The target is an ester cyclase from Bradyrhizobium.

Target sequence: MLMTIPKTIDRRPSGADTVTVDEMKRIVSELAAVKSKQDIEAALAIYHPEGVLQSPPMGARSQGADELRRGLEIFFKFAPDYSVQLTGQAADGDTLCSWGTISFTPAYTFRGAKPNGARVTTPVFILFRFKDRKIVWESFHFDLADVAHQAGVPAEAYRRP

Starting binder sequence: MSKMEELEELMEEMDELIKTKDFSPEEIKEYYEIKEKADKFSDDDKEQYINQLSFMLFFIYIF

Backbone model:
Amino acid sequence: MLMTIPKTIDRRPSGADTVTVDEMKRIVSELAAVKSKQDIEAALAIYHPEGVLQSPPMGARSQGADELRRGLEIFFKFAPDYSVQLTGQAADGDTLCSWGTISFTPAYTFRGAKPNGARVTTPVFILFRFKDRKIVWESFHFDLADVAHQAGVPAEAYRRP
Amino acid sequence: MSKMEELEELMEEMDELIKTKDFSPEEIKEYYEIKEKADKFSDDDKEQYINQLSFMLFFIYIF
């Protein structure tokens, strides 16, 4: 046995490598706030440099600061008054699931149909993973068909061909 | 920036993304049809295709 037995054992976990659930919730609450102001640089500061943002309903994924910046620019062009209100969260290991609603006035569609100008509100479910107290992975889920319905356009107006 | 300049910037971005991202054959065909006709677009057509290309980028950067 090669283990040395110290006189006192200090087993504090490294704070830099372990995010608590309360810290996860605080980080995500800040992200929701800055995204609701369309503050792209404040949002980017919350993501890990190698962070991934994906939205499976959209078929979309960005990785790294340059792609994340461009993706947020494009998203806020589509949803220039975007807001998110998170009403609950639950953690499982290093994953935080957050849910609530998103609201925005869709500015355009993929195939030229014109949105009716309504501010849509729809449920959102978002998964987060963390590294170095930053968001290293986000999966953003909402019902794009519900957005189309509220905007008065056919569902295919938002569907990837 | 004029609508033509915006359309040109989006097409330049699409040209780079086609080299490295997975587009369907249908998406590539639609893009090249837009690109082929770009100089002939009216202002209303330019706005429509700016929106269509922006949404193609949407599918790439949001995945």
């Amino acid at each position: 046995m090669l283990m040395t037995i110290p006189k006192t054992i200090d087993r504090r976990p490294s704070g830099a490598d372990t995010v608590t659930v309360d810290e996860m919730k605080r980080i995500v609450s800040e992200l929701a706030a800055v995204k609701s102001k369309q503050d792209i640089e404040a949002a980017l500061a919350i993501y890990h440099p190698e962070g991934v943002l994906q939205s499976p309903p959209m078929g979309a994924r960005s990785q790294g600061a340059d792609e994340l910046r461009r993706g947020l620019e494009i998203f806020f062009k589509f949803a220039p008054d975007y807001s998110v209100q998170l009403t609950g969260q639950a953690a499982d290991g290093d994953t935080l699931c957050s849910w609530g609603t998103i609201s925005f006035t869709p500015a355009y569609t993929f195939r030229g149909a014109k949105p009716n100008g309504a501010r849509v509100t729809t449920p959102v479910f978002i998964l987060f993973r963390f590294k170095d107290r930053k968001i290293v992975w986000e999966s953003f889920h909402f019902d794009l068909a519900d957005v189309a319905h509220q905007a008065g356009v056919p569902a295919e107006a938002y569907r990837r061909p | 920036m004029s609508k033509m300049e915006e359309l040109e910037e989006l097409m330049e971005e699409m040209d780079e993304l086609i080299k490295t991202k997975d587009f369907s054959p249908e998406e590539i065909k639609e893009y090249y049809e837009i690109k082929e006709k770009a100089d002939k677009f009216s202002d209303d057509d330019k706005e429509q295709y700016i929106n269509q290309l922006s949404f193609m980028l949407f599918f790439i950067y949001i995945f």

All structures and effects on binding described here are computed predictions rather than measurements.

## Round 1

The starting binder receives E to Y at position 27, N to M at position 51 and F to I at position 58. Its E27 lies against target R160 and P161, forming a salt bridge with the arginine, while N51 touches target Y108 and F58 meets target I74, F75 and F78.

Predicted binding is reduced, and the starting design is kept. The variant cannot be placed reliably on the target, so there are no contacts to show which change is responsible.

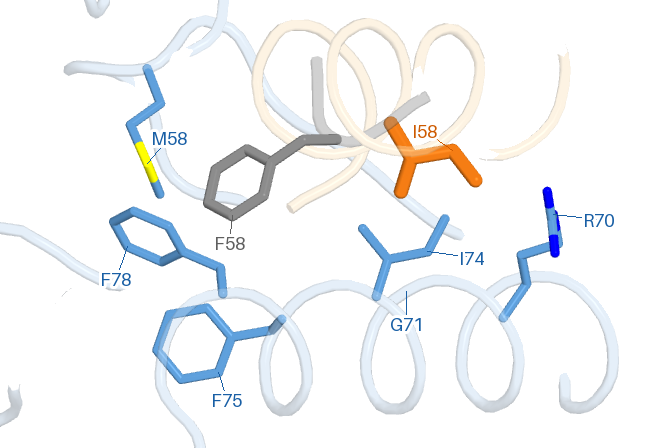
F to I at binder position 58 near target I74, F75 and F78, with the old side chain gray, the new one orange and target residues blue. Here and below, any dashes link polar atoms that lie close in one sampled model; the text follows the consensus of the predictions, so the two can differ.

## Round 2

This round combines S to R at position 24, Q to D at position 52 and F to L at position 58. Binder S24, in a loop, only grazes target P161. On the binder's third helix, Q52 contacts target F110, and F58 occupies the target's hydrophobic patch around F75.

The variant scores above the start and becomes the best design so far. R24 lies along target R160 and hydrogen bonds to the backbone of target P161. D52 keeps target F110 and adds a hydrogen bond to the backbone of target R111, while L58 retains the patch and also reaches target M58. The added bonds and a better hydrophobic fit may both contribute, but their effects cannot be separated.

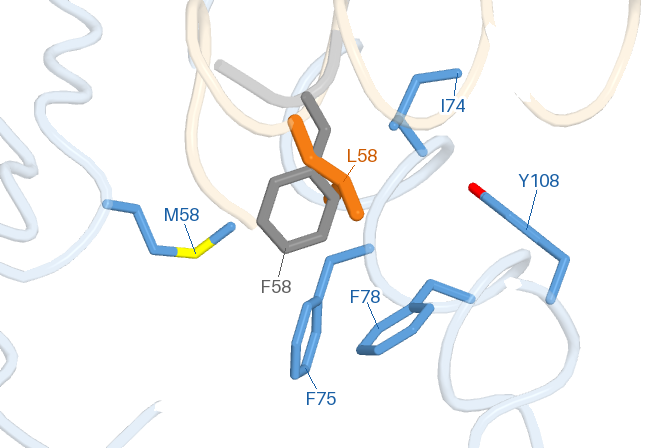
F to L at binder position 58, among target M58, I74, F75, F78 and Y108.

## Round 3

The single change is N to V at position 51, where the third helix rests against target Y108.

Its predicted effect is negative, so asparagine stays. Valine still touches target Y108, and the contacts do not explain the loss. One possibility is that a side chain branched at its beta carbon suits this turn of the helix poorly.

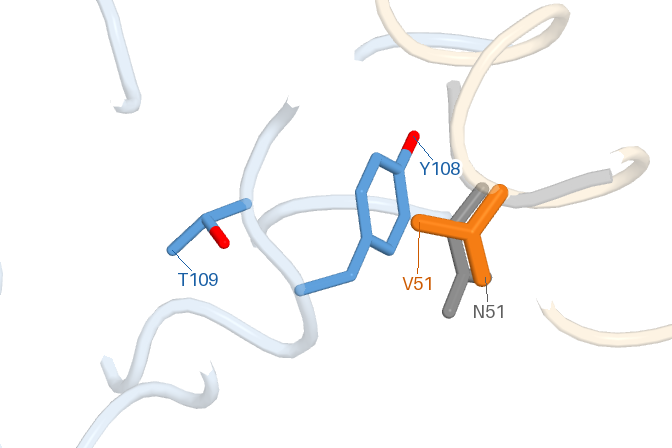
N to V at binder position 51, beside target Y108 and T109.

## Round 4

The changes are E to R at position 27, F to A at position 59 and Y to R at position 61. Binder E27 pairs with target R160, and F59 nestles among target M58, F110 and Y158 through P161. Binder Y61 covers target E67, R70 and G71, and its backbone hydrogen bonds to target S62.

The set is predicted to impair binding and is dropped. No dependable bound arrangement emerges. Placing a positive charge near target R160 and removing two aromatic rings are all plausible causes.

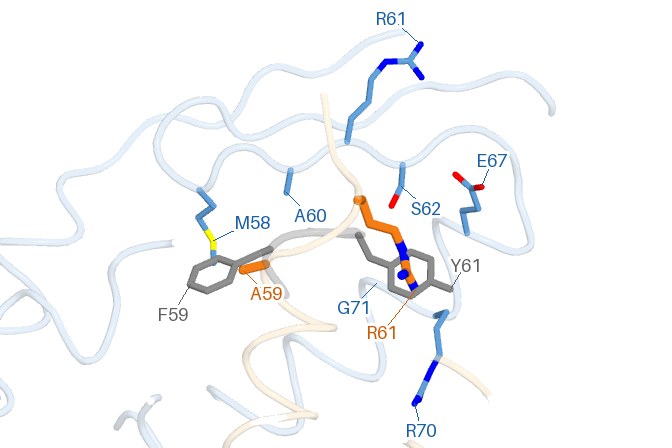
Y to R at binder position 61 and F to A at position 59, overlaid on the earlier design's pose near target M58, S62, E67 and R70.

## Round 5

Here the binder takes E to I at position 6, Q to L at position 48 and F to V at position 63. Beforehand, E6 forms a salt bridge with target K77, Q48 touches target G112, and the terminal F63 contacts target F75 and F140.

Predicted binding is essentially unchanged, and the changes are not kept. I6 has no stable partner, L48 only brushes target G112, and binder S54 loses its hydrogen bond to target K77. V63 still reaches both target phenylalanines. The polar links to target K77 therefore seem dispensable, although opposing effects could cancel.

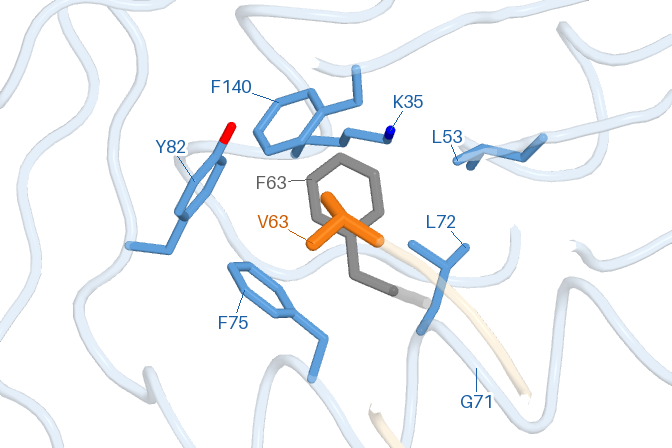
F to V at binder position 63, with target K35, L53, F75 and F140.

## Round 6

Three aromatic residues of the third helix are replaced: F to N at position 55, F to P at position 59 and Y to R at position 61. Binder F55 sits among target F78, Y108, F110 and Y158. F59 contacts the target's M58, F110 and C-terminal residues, and Y61 lies on the target helix bearing R70.

This variant scores far below the best design so far and is discarded. Its position on the target is uncertain. It probably suffers from losing so much hydrophobic surface, and proline may also distort the helix.

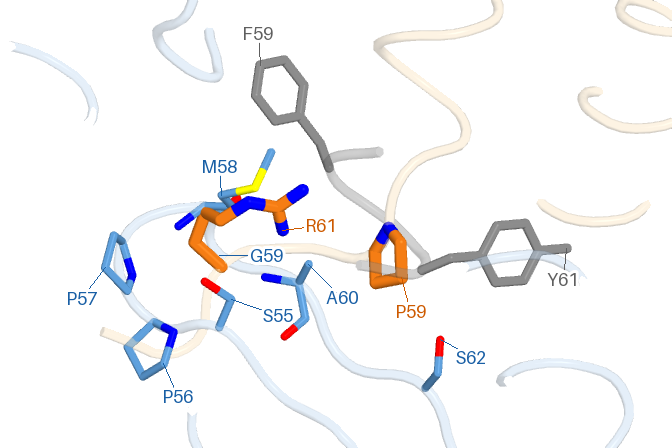
F to P at binder position 59 and Y to R at position 61, overlaid on the earlier design's pose near target M58, A60 and S62.

## Round 7

Y to E at position 61 is tried alone. The tyrosine lies across target E67, R70 and G71, with its backbone bonded to target S62.

Predicted binding is greatly reduced, and tyrosine is retained. The modelled complex is too uncertain for contacts to be read. Target G71 has no side chain and likely leaves a flat surface suited to a ring, which glutamate would cover poorly while bringing negative charge near target E67.

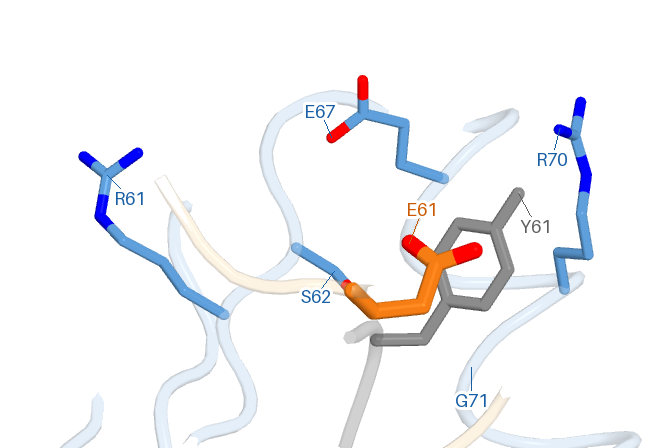
Y to E at binder position 61, near target S62, E67, R70 and G71.

## Round 8

D to E at position 52 lengthens an acidic side chain by one carbon. The aspartate touches target F110 and hydrogen bonds to the backbone of target R111.

The change is predicted to be harmless but brings no gain, so D52 remains. Glutamate keeps the contact with target F110 and loses the hydrogen bond, suggesting that this bond is not essential. Elsewhere, backbone bonding to target S62 shifts from binder Y61 to binder I62.

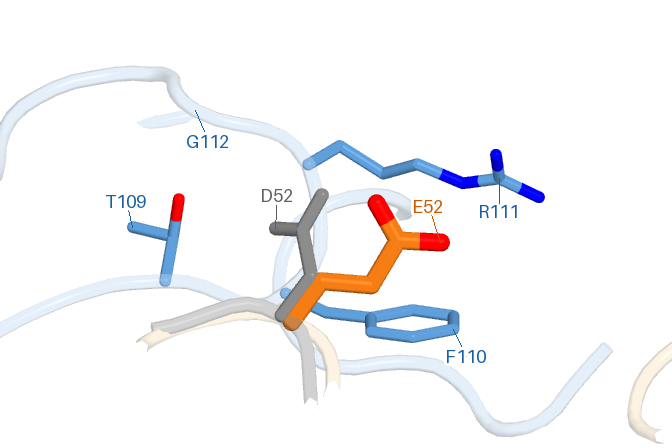
D to E at binder position 52, alongside target T109, F110, R111 and G112.

## Round 9

The change is I to E at position 50, a third-helix site that makes only glancing contact with target K77.

The predicted effect is strongly negative, and isoleucine stays. Although glutamate could in principle pair with the lysine, the variant has no reliable placement. Since I50 hardly meets the target, it may instead support the binder's own hydrophobic packing.

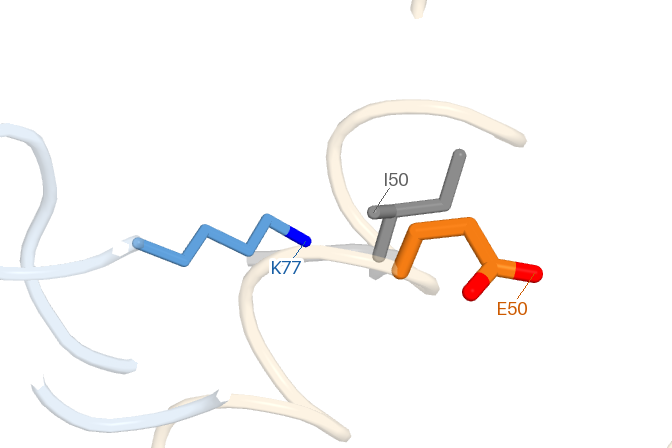
I to E at binder position 50, with target K77.

## Round 10

This round introduces M to I at position 56, F to W at position 59 and I to G at position 62. Binder M56 touches target F110, and F59 contacts target M58, F110 and Y158 through P161. Binder I62 rests on the target strand residues L53, Q54, S55 and A60.

Predicted binding is greatly improved, and all three changes enter the best design so far. I56 keeps target F110. W59 lies against target F110 and Y158 through P161 and adds a hydrogen bond to the backbone of target Y158, while G62 makes only faint contacts. Tryptophan offers a broader ring and an NH donor that phenylalanine lacks, and glycine may let the binder's tail settle more easily, but this round isolates neither effect.

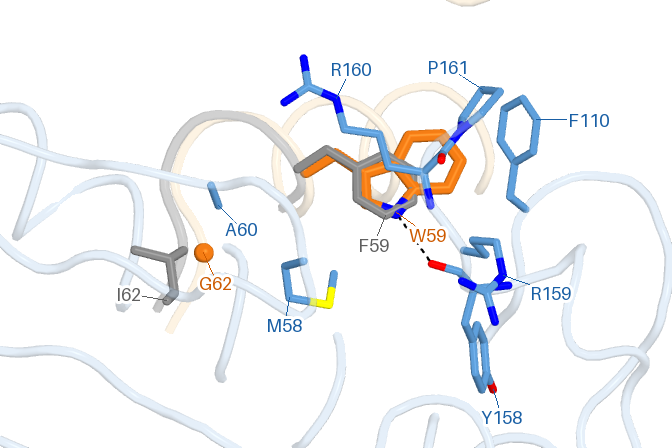
F to W at binder position 59 and I to G at position 62, with target M58, A60, F110 and Y158 through P161.

## Round 11

Y to K at position 61 puts a flexible, positive side chain in place of the ring covering target E67, R70 and G71.

Lysine is predicted to be very harmful and is not adopted. It preserves the backbone bond to target S62 and contact with target R70, but no longer lies against target E67 or G71. As either charge scores far below tyrosine, the site appears to favor the ring's shape and surface.

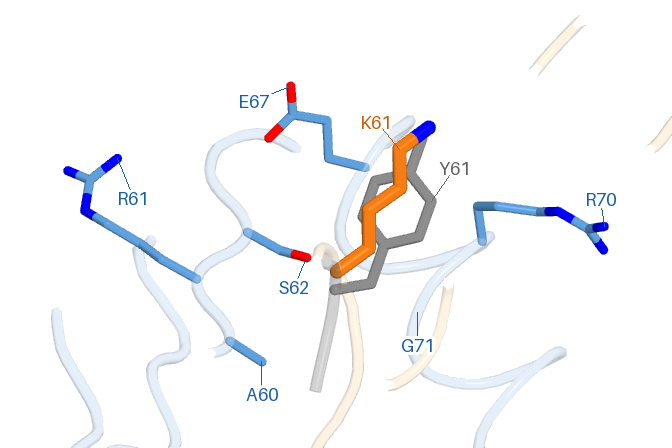
Y to K at binder position 61, near target S62, E67, R70 and G71.

## Round 12

N to Y at position 51 replaces the small amide beside target Y108 with an aromatic ring.

The variant scores about level with the best design so far, which keeps N51. Tyrosine also contacts target Y108 and finds no new partner. The site apparently has room for a large residue without rewarding it.

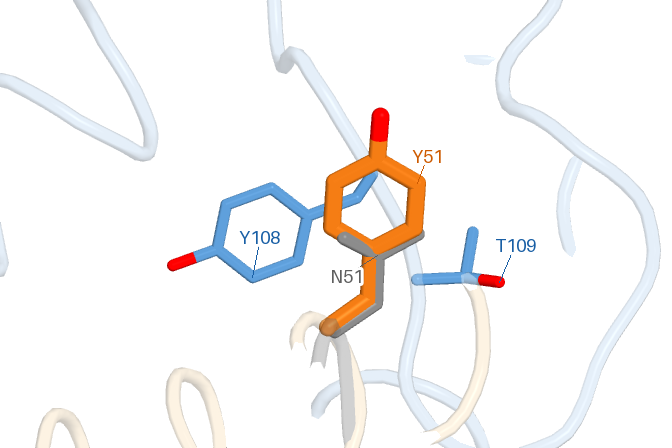
N to Y at binder position 51, beside target Y108 and T109.

## Round 13

The changes are I to V at position 50, W to F at position 59 and F to I at position 63. Binder I50 skims target K77, and W59 engages target F110 and Y158 through P161. Binder F63 now touches target M58, F75, F140 and F142.

Together they are predicted to impair binding, and none is carried forward. V50 remains marginal to the interface. F59 reaches target M58 but loses target F110 and Y158, including the hydrogen bond to the latter, and I63 keeps only target F75 and F140. The result fits a useful role for tryptophan, though the other two smaller side chains may share the cost.

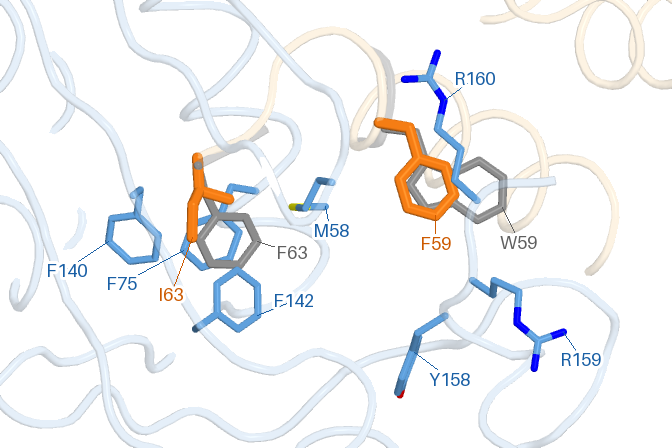
W to F at binder position 59 and F to I at position 63, among target M58, F75, F140, F142 and Y158.

## Round 14

I to N at position 50 places a neutral polar group where isoleucine lightly touches target K77.

Predicted binding is reduced, so I50 is retained. The loss comes despite a new hydrogen bond from asparagine to target K77. Taken with the glutamate result, this suggests that hydrophobic character here matters more than a polar link to the target.

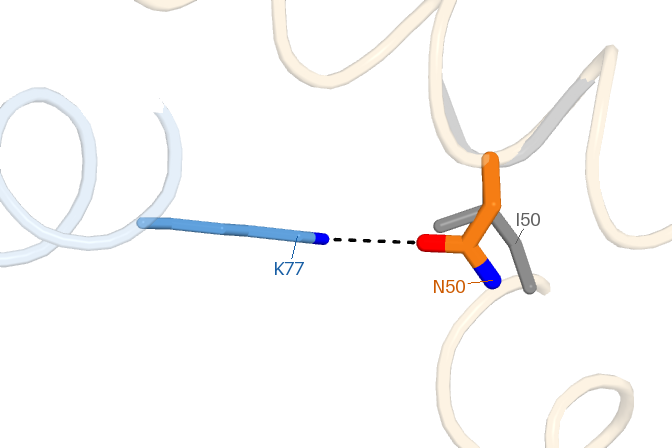
N in place of I at binder position 50, with target K77.

## Round 15

N to V at position 51 is tried again, now in the design carrying I56, W59 and G62. The asparagine still rests on target Y108.

This time the variant scores far below the best design so far, and it is set aside. Valine maintains contact with target Y108, but binder S54 lets go of target K77 and binder E30 leaves target F110. New hydrogen bonds from binder K21 and Q48 to the target backbone do not compensate. Because the larger tyrosine is tolerated, branching next to the helix backbone is a likelier cause than size.

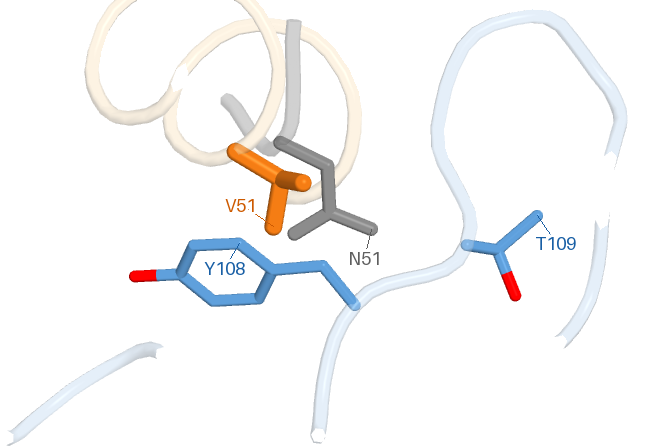
N to V at binder position 51, next to target Y108 and T109.

## Round 16

The change is S to W at position 54. This serine fits among target I74, K77 and Y108 and hydrogen bonds to the lysine.

The predicted effect is negative, and serine stays. Tryptophan touches the same residues plus target R70, but lacks the hydrogen bond. Binder E6 also loses its salt bridge to target K77, E13 its packing against target R70, and F63 its contact with target M58. The bulky ring probably crowds the site and disturbs the surrounding fit.

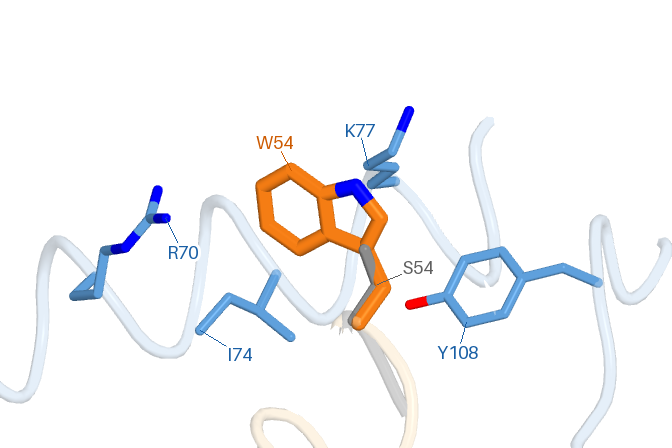
S to W at binder position 54, among target R70, I74, K77 and Y108.

## Round 17

E to V at position 30 alters the binder's second helix, where glutamate touches target F110 and forms a salt bridge with target R111.

Valine is predicted to be helpful and is kept. It gives up the salt bridge and lies against both target F110 and R111. A compact nonpolar group may better suit the phenyl ring and the arginine's hydrocarbon stem, especially as binder E26 and E33 pair with that arginine's charge in the resulting model.

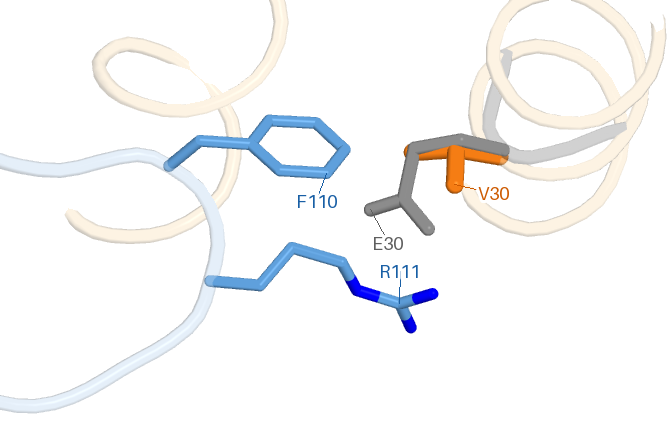
E to V at binder position 30, beside target F110 and R111.

## Final design and what the predictions favor

The best design overall comes from round 17 and also carries the changes from rounds 2 and 10. It scores far above the start, and its interface is predicted with confidence.

Final binder sequence: MSKMEELEELMEEMDELIKTKDFRPEEIKVYYEIKEKADKFSDDDKEQYINDLSFILLWIYGF

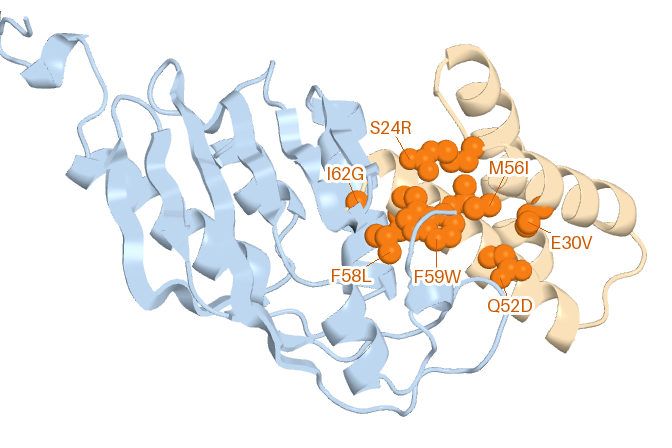
The final complex, with the target pale blue, the binder pale orange and side chains that differ from the start as orange spheres.

The predictions favor a binder whose third helix presents a broad hydrophobic face. F55 fits among target F78, Y108, F110 and Y158, and L58 meets target M58, I74, F75 and F78. W59 lies against the target's C-terminal residues and bonds to their backbone. Support for these three, as for R24, D52, I56 and G62, comes from contacts and combined changes. Single changes more directly favor the tyrosine ring at position 61 over target G71, nonpolar valine at 30 beside target F110, hydrophobic isoleucine at 50 and small serine at 54.

Around this core, binder E13, K21 and E27 meet the opposite charges of target R70, E67 and R160, respectively. Binder position 52 accepts either acid, and position 51 accepts asparagine or tyrosine. The predictions disfavor a charged residue at 61, a polar one at 50, valine at 51, tryptophan at 54, and stripping several aromatic rings from the third helix together.